# Interface mutations in a minibinder against a Pontibacter DUF2383 protein

The starting design is a 91-residue minibinder that rests its first, third and fourth helices against a helical surface of a DUF2383 domain-containing protein from Pontibacter.

Target sequence: MNNSEKAVDVLQELNQFVNDRIEGYKHAASVTKDPAHASYYKDLINQSQNFSNEINSSISSMGGSTQNSTTAKGKIFRGWMDVKSSITGSDEEAVIKSNLTGEEWAQKAYNDALDHRGELPQNVVQMVEKQKQASLATCERLRQMKESAD

Starting binder sequence: LKKVLKKIKKFIKVILKIGFLDEELKKELKKAIDKVDYFLDKYENDDDDDDDDDLEEDLQELAKVVDRAFDQAIDSFDDDEWKEFLELFDQ

Predicted structure:
Amino acid sequence: MNNSEKAVDVLQELNQFVNDRIEGYKHAASVTKDPAHASYYKDLINQSQNFSNEINSSISSMGGSTQNSTTAKGKIFRGWMDVKSSITGSDEEAVIKSNLTGEEWAQKAYNDALDHRGELPQNVVQMVEKQKQASLATCERLRQMKESAD
Amino acid sequence: LKKVLKKIKKFIKVILKIGFLDEELKKELKKAIDKVDYFLDKYENDDDDDDDDDLEEDLQELAKVVDRAFDQAIDSFDDDEWKEFLELFDQ
Repeated sequence: MNNSEKAVDVLQELNQFVNDRIEGYKHAASVTKDPAHASYYKDLINQSQNFSNEINSSISSMGGSTQNSTTAKGKIFRGWMDVKSSITGSDEEAVIKSNLTGEEWAQKAYNDALDHRGELPQNVVQMVEKQKQASLATCERLRQMKESAD
Repeated sequence: LKKVLKKIKKFIKVILKIGFLDEELKKELKKAIDKVDYFLDKYENDDDDDDDDDLEEDLQELAKVVDRAFDQAIDSFDDDEWKEFLELFDQ
């Protein structure tokens, strides 16, 4: 596999987790009762969409096919969260924990992509590193929000 | 309530079919199926929930057991197993 084909594969896999972020924060925005959290989740939807657009632009520039699928794991996890909220009600701590799980998956996905940095164009590495840092900052804020929701 | 209980049962059955859970959690999940079946029979043609505190506690306990099962599945299932899960669940 040449470097362009490998780079496309790496970015296509990463983008599935970024699309999981989009869906996770759409759900969070739809169920939260805290207006400040709703505004934050909407900002994260926009951020994640911009991240997915950046990844897809890089894929296209390398001749790859773009796509906006989510992971099977993400689909099932969101399905269980919906069922659970019907049983226990949706509380803010549960919403935050669910999105923190998705951010942890995204962090692993960003790290996995950076394990291939020698096979990526330098501008792609910089893009992935920037997005990773934004996701890390989100993880930290979600952890603080979760502790306050206790 | 009936739809939610059927979905819970389906999640448990698919998790158990795919595997890679410790034996204690498997036993808990099989007991959870029995509890779900008890509630499905009890509320067969009744659309109204009781104000029964035991029901609410039992449902919360079921959710905790399934949460633990998902935590193990997240650590152990690969991508193909998650795709199989999704396919089985949609049947």

On binder helix 1, Val4, Lys7 and Ile8 cover target Val83 and Ile87, while Phe11 meets target Gly79 and Trp80. Helix 3 surrounds target Trp80 with binder Ala63, Val66, Asp67 and Phe70, and Asp67 also forms a salt bridge with target Lys84. On binder helix 4, Trp82, Phe85 and Leu86 gather around target Ile76.

All structures and binding changes here are computed, not measured. Each step mutates the best design so far, called the parent sequence.

## The surface around target Lys73, Ile76 and Trp105

The first step combines F20P, V36T and I74F. Binder Phe20, in a loop, and Val36, in helix 2, have no stable contact with the target, whereas Ile74 in helix 3 touches target Phe77 and Trp105. Once these mutations are introduced, the predicted interaction strengthens. Phe74 keeps those partners and also reaches target Lys73, while Pro20 and Thr36 stay off the interface. Broader packing by the ring is a plausible cause, although the other mutations may act through the binder's fold. The variant becomes the parent sequence.

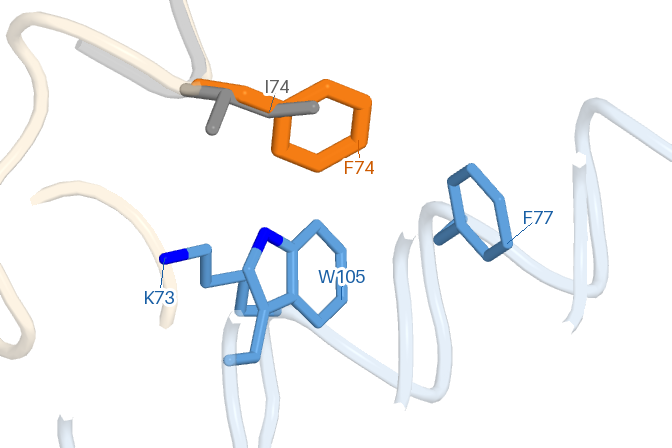
I74F beside target Lys73, Phe77 and Trp105, with the old side chain in gray, the new one in orange and target residues in blue. Here and below, any dashes link polar atoms that lie close in one sampled model; a bond that most other predictions lack is treated as absent in the text.

W82H and F85M alter helix 4, where Trp82 lies against target Ala72, Lys73 and Ile76, and Phe85 also meets Ile76. The variant's predicted affinity comes out far behind that of the parent sequence. His82 no longer reaches target Lys73, although both new side chains still touch Ile76. Large aromatic rings may cover this patch better than a smaller, polar ring and a flexible chain. Neither mutation is kept.

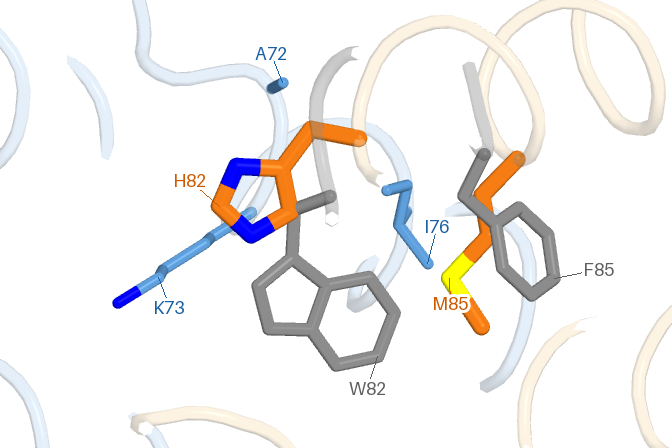
W82H and F85M with target Ala72, Lys73 and Ile76.

The next step pairs K7F with F74D. Lys7 in helix 1 touches target Val83, and Phe74 rests on target Lys73, Phe77 and Trp105. The direction of computed binding is upward. Phe7 spreads over target Gly79, Trp80 and Val83, while Asp74 forms a salt bridge with target Lys73 and a hydrogen bond to Trp105. The ring appears suited to a nonpolar patch, and the carboxylate to a site offering a positive charge and an indole NH, but their contributions cannot be separated. Both mutations join the parent sequence.

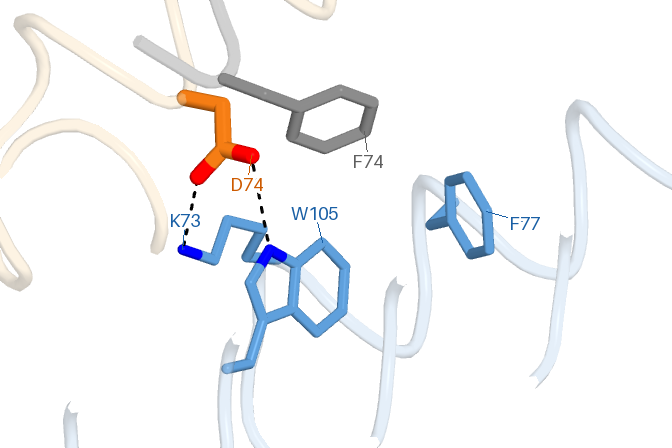
F74D with target Lys73, Phe77 and Trp105.

I8L and D74E follow. Ile8 in helix 1 only grazes target Trp80 and Ile87, and Asp74 links target Lys73 and Trp105. With these mutations, the predicted verdict for binding is impairment. Leu8 settles against target Trp80 and Ile87, and Glu74 keeps the hydrogen bond to Trp105 but loses the salt bridge. Since the charge is unchanged, the extra methylene may place the carboxylate poorly for the target lysine. The parent sequence stands.

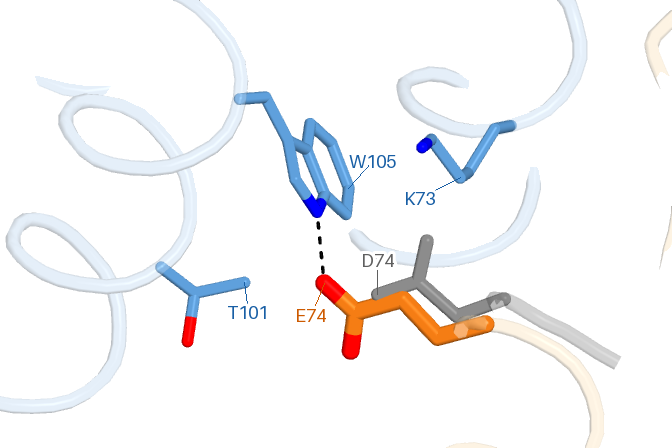
D74E with target Lys73, Thr101 and Trp105.

S76T, E81G and F85M come together. Binder Ser76 in helix 3 and Glu81 in helix 4 have no lasting target contact, while Phe85 touches target Ile76. The mutations leave the binder's modelled hold far looser and are dropped. Met85 still meets target Ile76, and Thr76 and Gly81 remain off the interface, so the contacts explain little. Glycine may destabilize helix 4, and methionine may be a poor substitute for the ring.

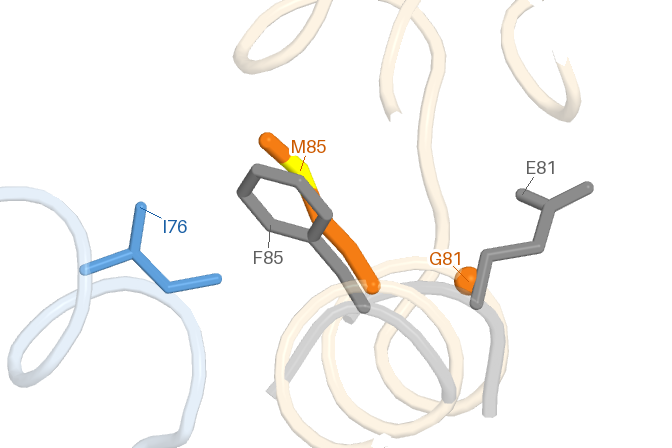
F85M and E81G with target Ile76.

## The central patch around target Phe77 and Trp80

F11L and F70Y replace aromatic residues in helices 1 and 3. In the current parent sequence, Phe11 touches target Ile76, and Phe70 sits against target Lys73, Phe77 and Trp105. The computed binding call is a loss. Leu11 shifts to target Trp80, while Tyr70 keeps Phe77 and Trp105 and hydrogen-bonds to the backbone of target Lys73. The new bond may not repay the cost of burying a hydroxyl, or the lost Ile76 contact may matter more. The pair is set aside.

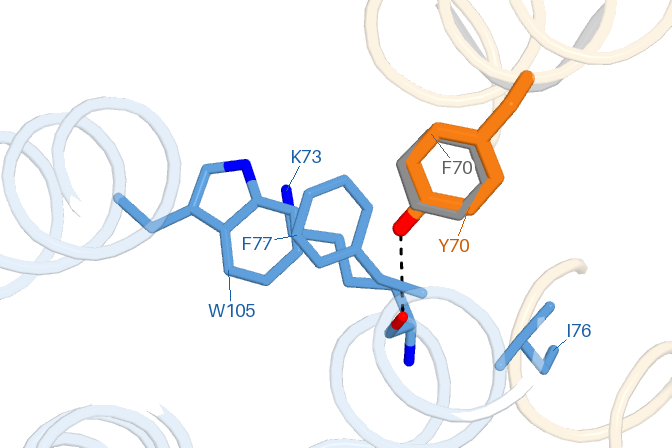
F70Y with target Lys73, Ile76, Phe77 and Trp105.

L59F, D67Y and F70G all fall in helix 3. Leu59 brushes target Ile87, Asp67 hydrogen-bonds to target Trp80 and pairs with Lys84, and Phe70 meets target Lys73, Phe77 and Trp105. Once the mutations are in place, the predicted interaction weakens sharply, and they are not kept. No reliable bound arrangement emerges, so new contacts cannot be assigned. On chemical grounds, tyrosine cannot replace the salt bridge, and glycine removes a packing surface while probably loosening the helix.

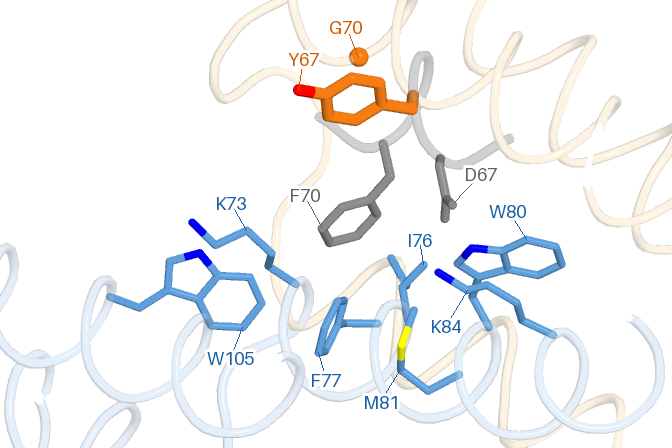
D67Y and F70G, overlaid on the parent sequence's pose, with target Lys73, Ile76, Phe77, Trp80, Met81, Lys84 and Trp105.

Another step introduces F70W, D74P and F85L. Binder Phe70 and Asp74 share target Lys73 and Trp105, Phe70 also meets target Phe77, and Phe85 rests on target Ile76. Set against the parent sequence, the expected affinity falls far behind. Trp70 keeps the old ring's partners and adds target Ile76, but Pro74 makes no stable contact and Leu85 scarcely reaches Ile76. Proline removes the polar links and probably distorts helix 3, so this discarded variant says little about tryptophan alone.

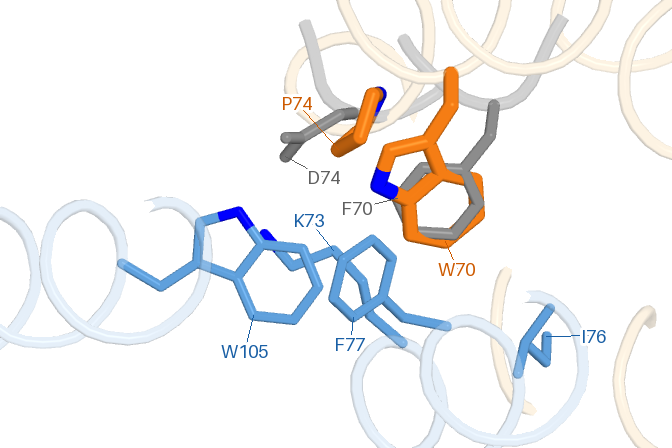
F70W and D74P with target Lys73, Ile76, Phe77 and Trp105.

I8L, L59T and F70L are tested next. Binder Ile8 skims target Trp80 and Ile87, Leu59 skims Ile87, and Phe70 lies against target Lys73, Phe77 and Trp105. Predicted binding moves downward, and the parent sequence is retained. Leu8 meets target Trp80 and Thr59 meets Ile87, while Leu70 keeps target Phe77 but trades Lys73 and Trp105 for Trp80. Binder Phe7 also loses target Gly79 and Trp80. Leucine may be too small to span the site that Phe70 fills.

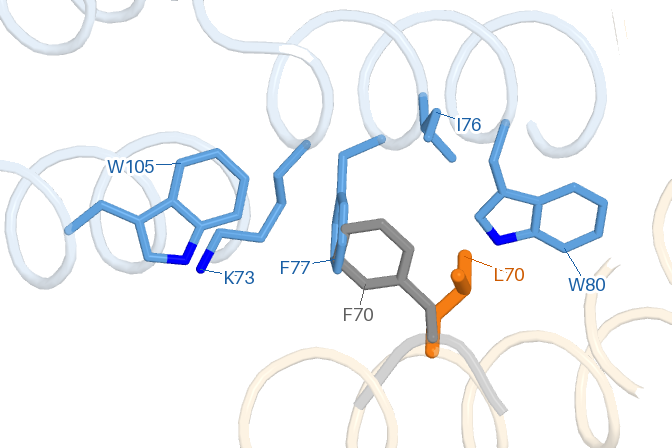
F70L with target Lys73, Ile76, Phe77, Trp80 and Trp105.

## The nonpolar patches at target Ile87 and Ile76

F7N, I8W and L59F change helices 1 and 3. Phe7 covers target Gly79, Trp80 and Val83, whereas Ile8 lightly touches target Trp80 and Ile87, and Leu59 just reaches Ile87. The modelled verdict for this combination is weaker binding. Trp8 extends across target Trp80, Val83, Lys84, Ile87 and Thr88, and Phe59 engages Ile87, but Asn7 hardly meets Val83. The added packing apparently fails to offset the missing ring at position 7, or its bulk disturbs helix 3, where Ala63 loses target Trp80. None is carried forward.

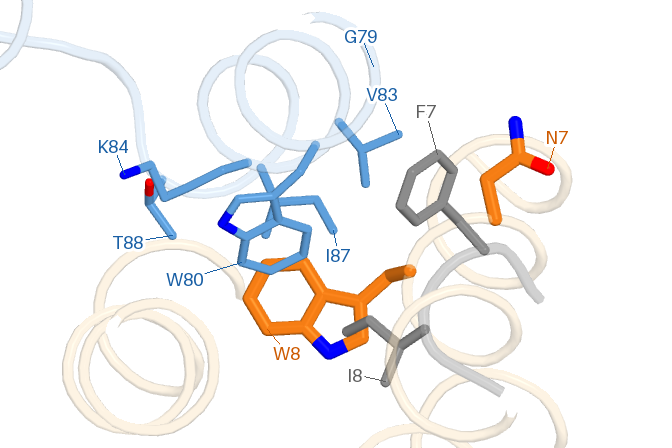
I8W and F7N with target Gly79, Trp80, Val83, Lys84, Ile87 and Thr88.

F11I and F85V replace phenylalanines that approach target Ile76 from helices 1 and 4. They leave the predicted grip much looser and are rejected. Val85 still touches target Ile76, but Ile11 only grazes it, and binder Phe70 slips from target Lys73 and Phe77 toward Trp80. Shorter, β-branched side chains probably fill this space less well, and valine is also less favorable in a helix.

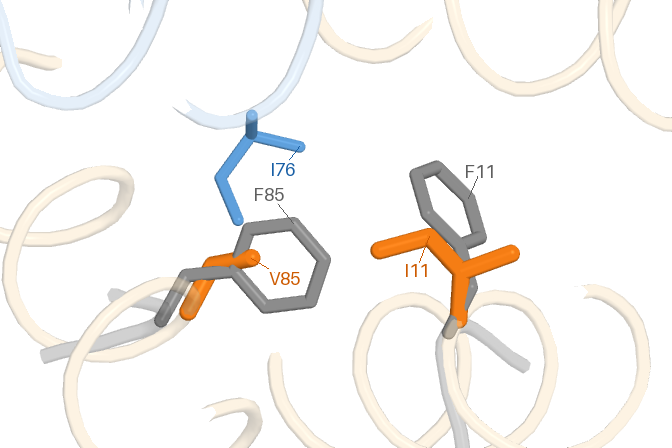
F85V and F11I with target Ile76.

L59M, A63I and W82Q span helices 3 and 4. Leu59 sits at the edge of target Ile87, Ala63 touches target Trp80, and Trp82 covers target Lys73 and Ile76. The predicted call is a large loss, so the parent sequence stays. Met59 meets target Ile87, Ile63 contacts target Lys84 and Ile87 in place of Trp80, and Gln82 touches only target Ala72. Bulk at position 63 may shift the binder on Trp80, which Phe7 also loses, while glutamine gives up aromatic packing.

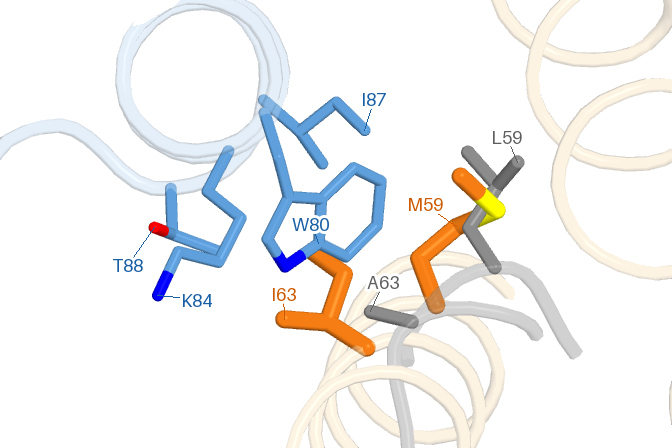
A63I and L59M with target Trp80, Lys84, Ile87 and Thr88.

## Binder helix 3 and the flanking contacts of helices 1 and 4

F70L is now paired with F85W. Phe70 contacts target Lys73, Phe77 and Trp105, and Phe85 contacts target Ile76. Once both are replaced, the computed interaction weakens greatly. Leu70 again lies on target Phe77 and Trp80, and Trp85 keeps Ile76. The repeated shift suggests that leucine fits position 70 poorly, although tryptophan may also be too bulky at 85. Neither is adopted.

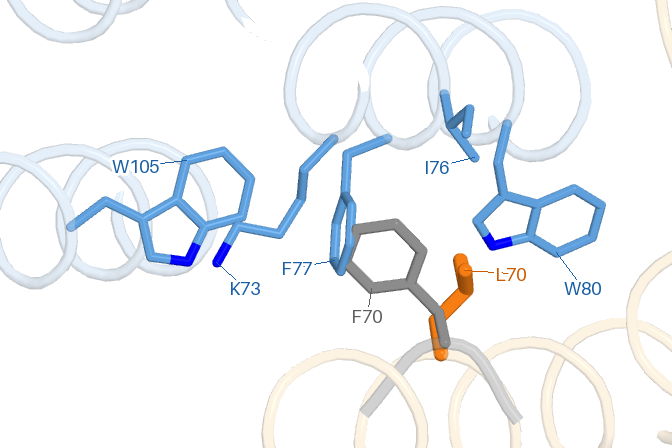
F70L with target Lys73, Ile76, Phe77, Trp80 and Trp105.

F7Q and D74Y replace the ring over target Gly79, Trp80 and Val83 and the carboxylate between target Lys73 and Trp105. In predicted affinity, the variant trails the parent sequence by a wide margin and is dropped. Gln7 retains only target Val83, and Tyr74 hydrogen-bonds to target Trp105 but forms no salt bridge. Reduced nonpolar cover and the missing charge pair probably both contribute.

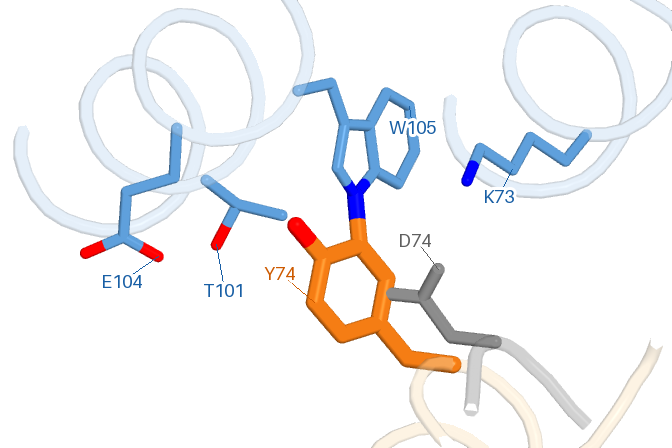
D74Y with target Lys73, Thr101, Glu104 and Trp105.

V4I and F70H alter Val4, which touches target Val83 and Ile87 from helix 1, and Phe70, which meets target Lys73, Phe77 and Trp105. The modelled change in binding is downward, and the mutations are not kept. Ile4 adds target Ser86, but His70 holds only Phe77. The smaller, more polar ring probably gives up more than the larger aliphatic side chain supplies.

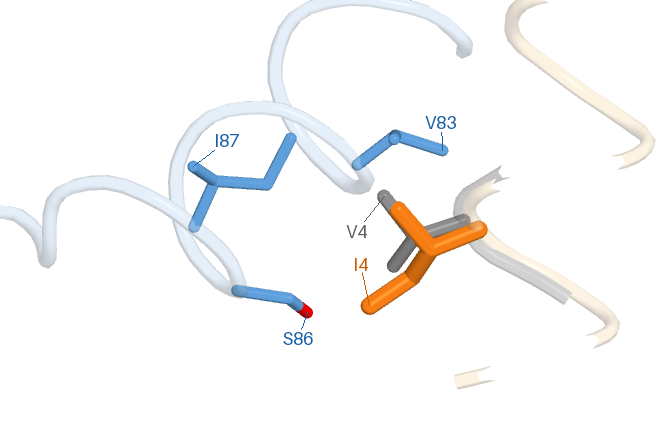
V4I with target Val83, Ser86 and Ile87.

## The whole interface

The best design is the parent sequence established in the third step. It carries K7F, F20P, V36T and I74D relative to the start and is predicted to bind far better, with a confidently modelled interface.

Final binder sequence: LKKVLKFIKKFIKVILKIGPLDEELKKELKKAIDKTDYFLDKYENDDDDDDDDDLEEDLQELAKVVDRAFDQADDSFDDDEWKEFLELFDQ

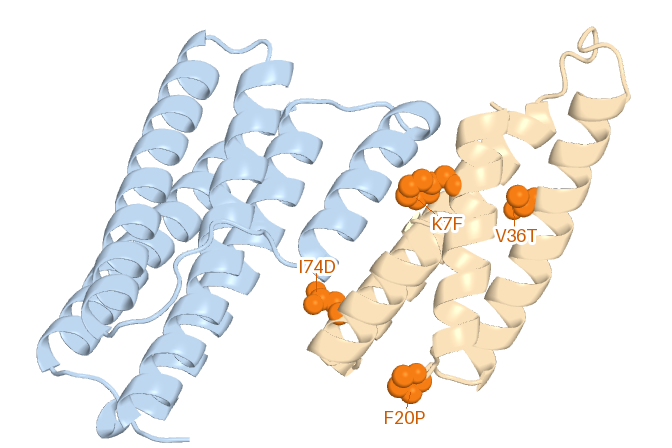
The final complex, with the target in pale blue, the binder in pale orange and side chains that differ from the start as orange spheres.

The predictions favor aromatic cover of the target's nonpolar face: binder Phe7 over target Gly79, Trp80 and Val83, binder Phe70 against target Lys73, Phe77 and Trp105, and binder Phe11, Trp82 and Phe85 around target Ile76. Binder Val4, Val66, Leu86 and a small Ala63 complete the packing. They also favor short acidic side chains that each link a target lysine and tryptophan, with binder Asp67 serving Lys84 and Trp80, and binder Asp74 serving Lys73 and Trp105.

Because every step combines mutations, these preferences remain inferences. The predictions argue against exchanging the interface rings for smaller or more polar groups, lengthening or neutralizing Asp74, and placing glycine or proline in the contacting helices. Extra packing near target Ile87 does not make up for losses elsewhere in any variant modelled.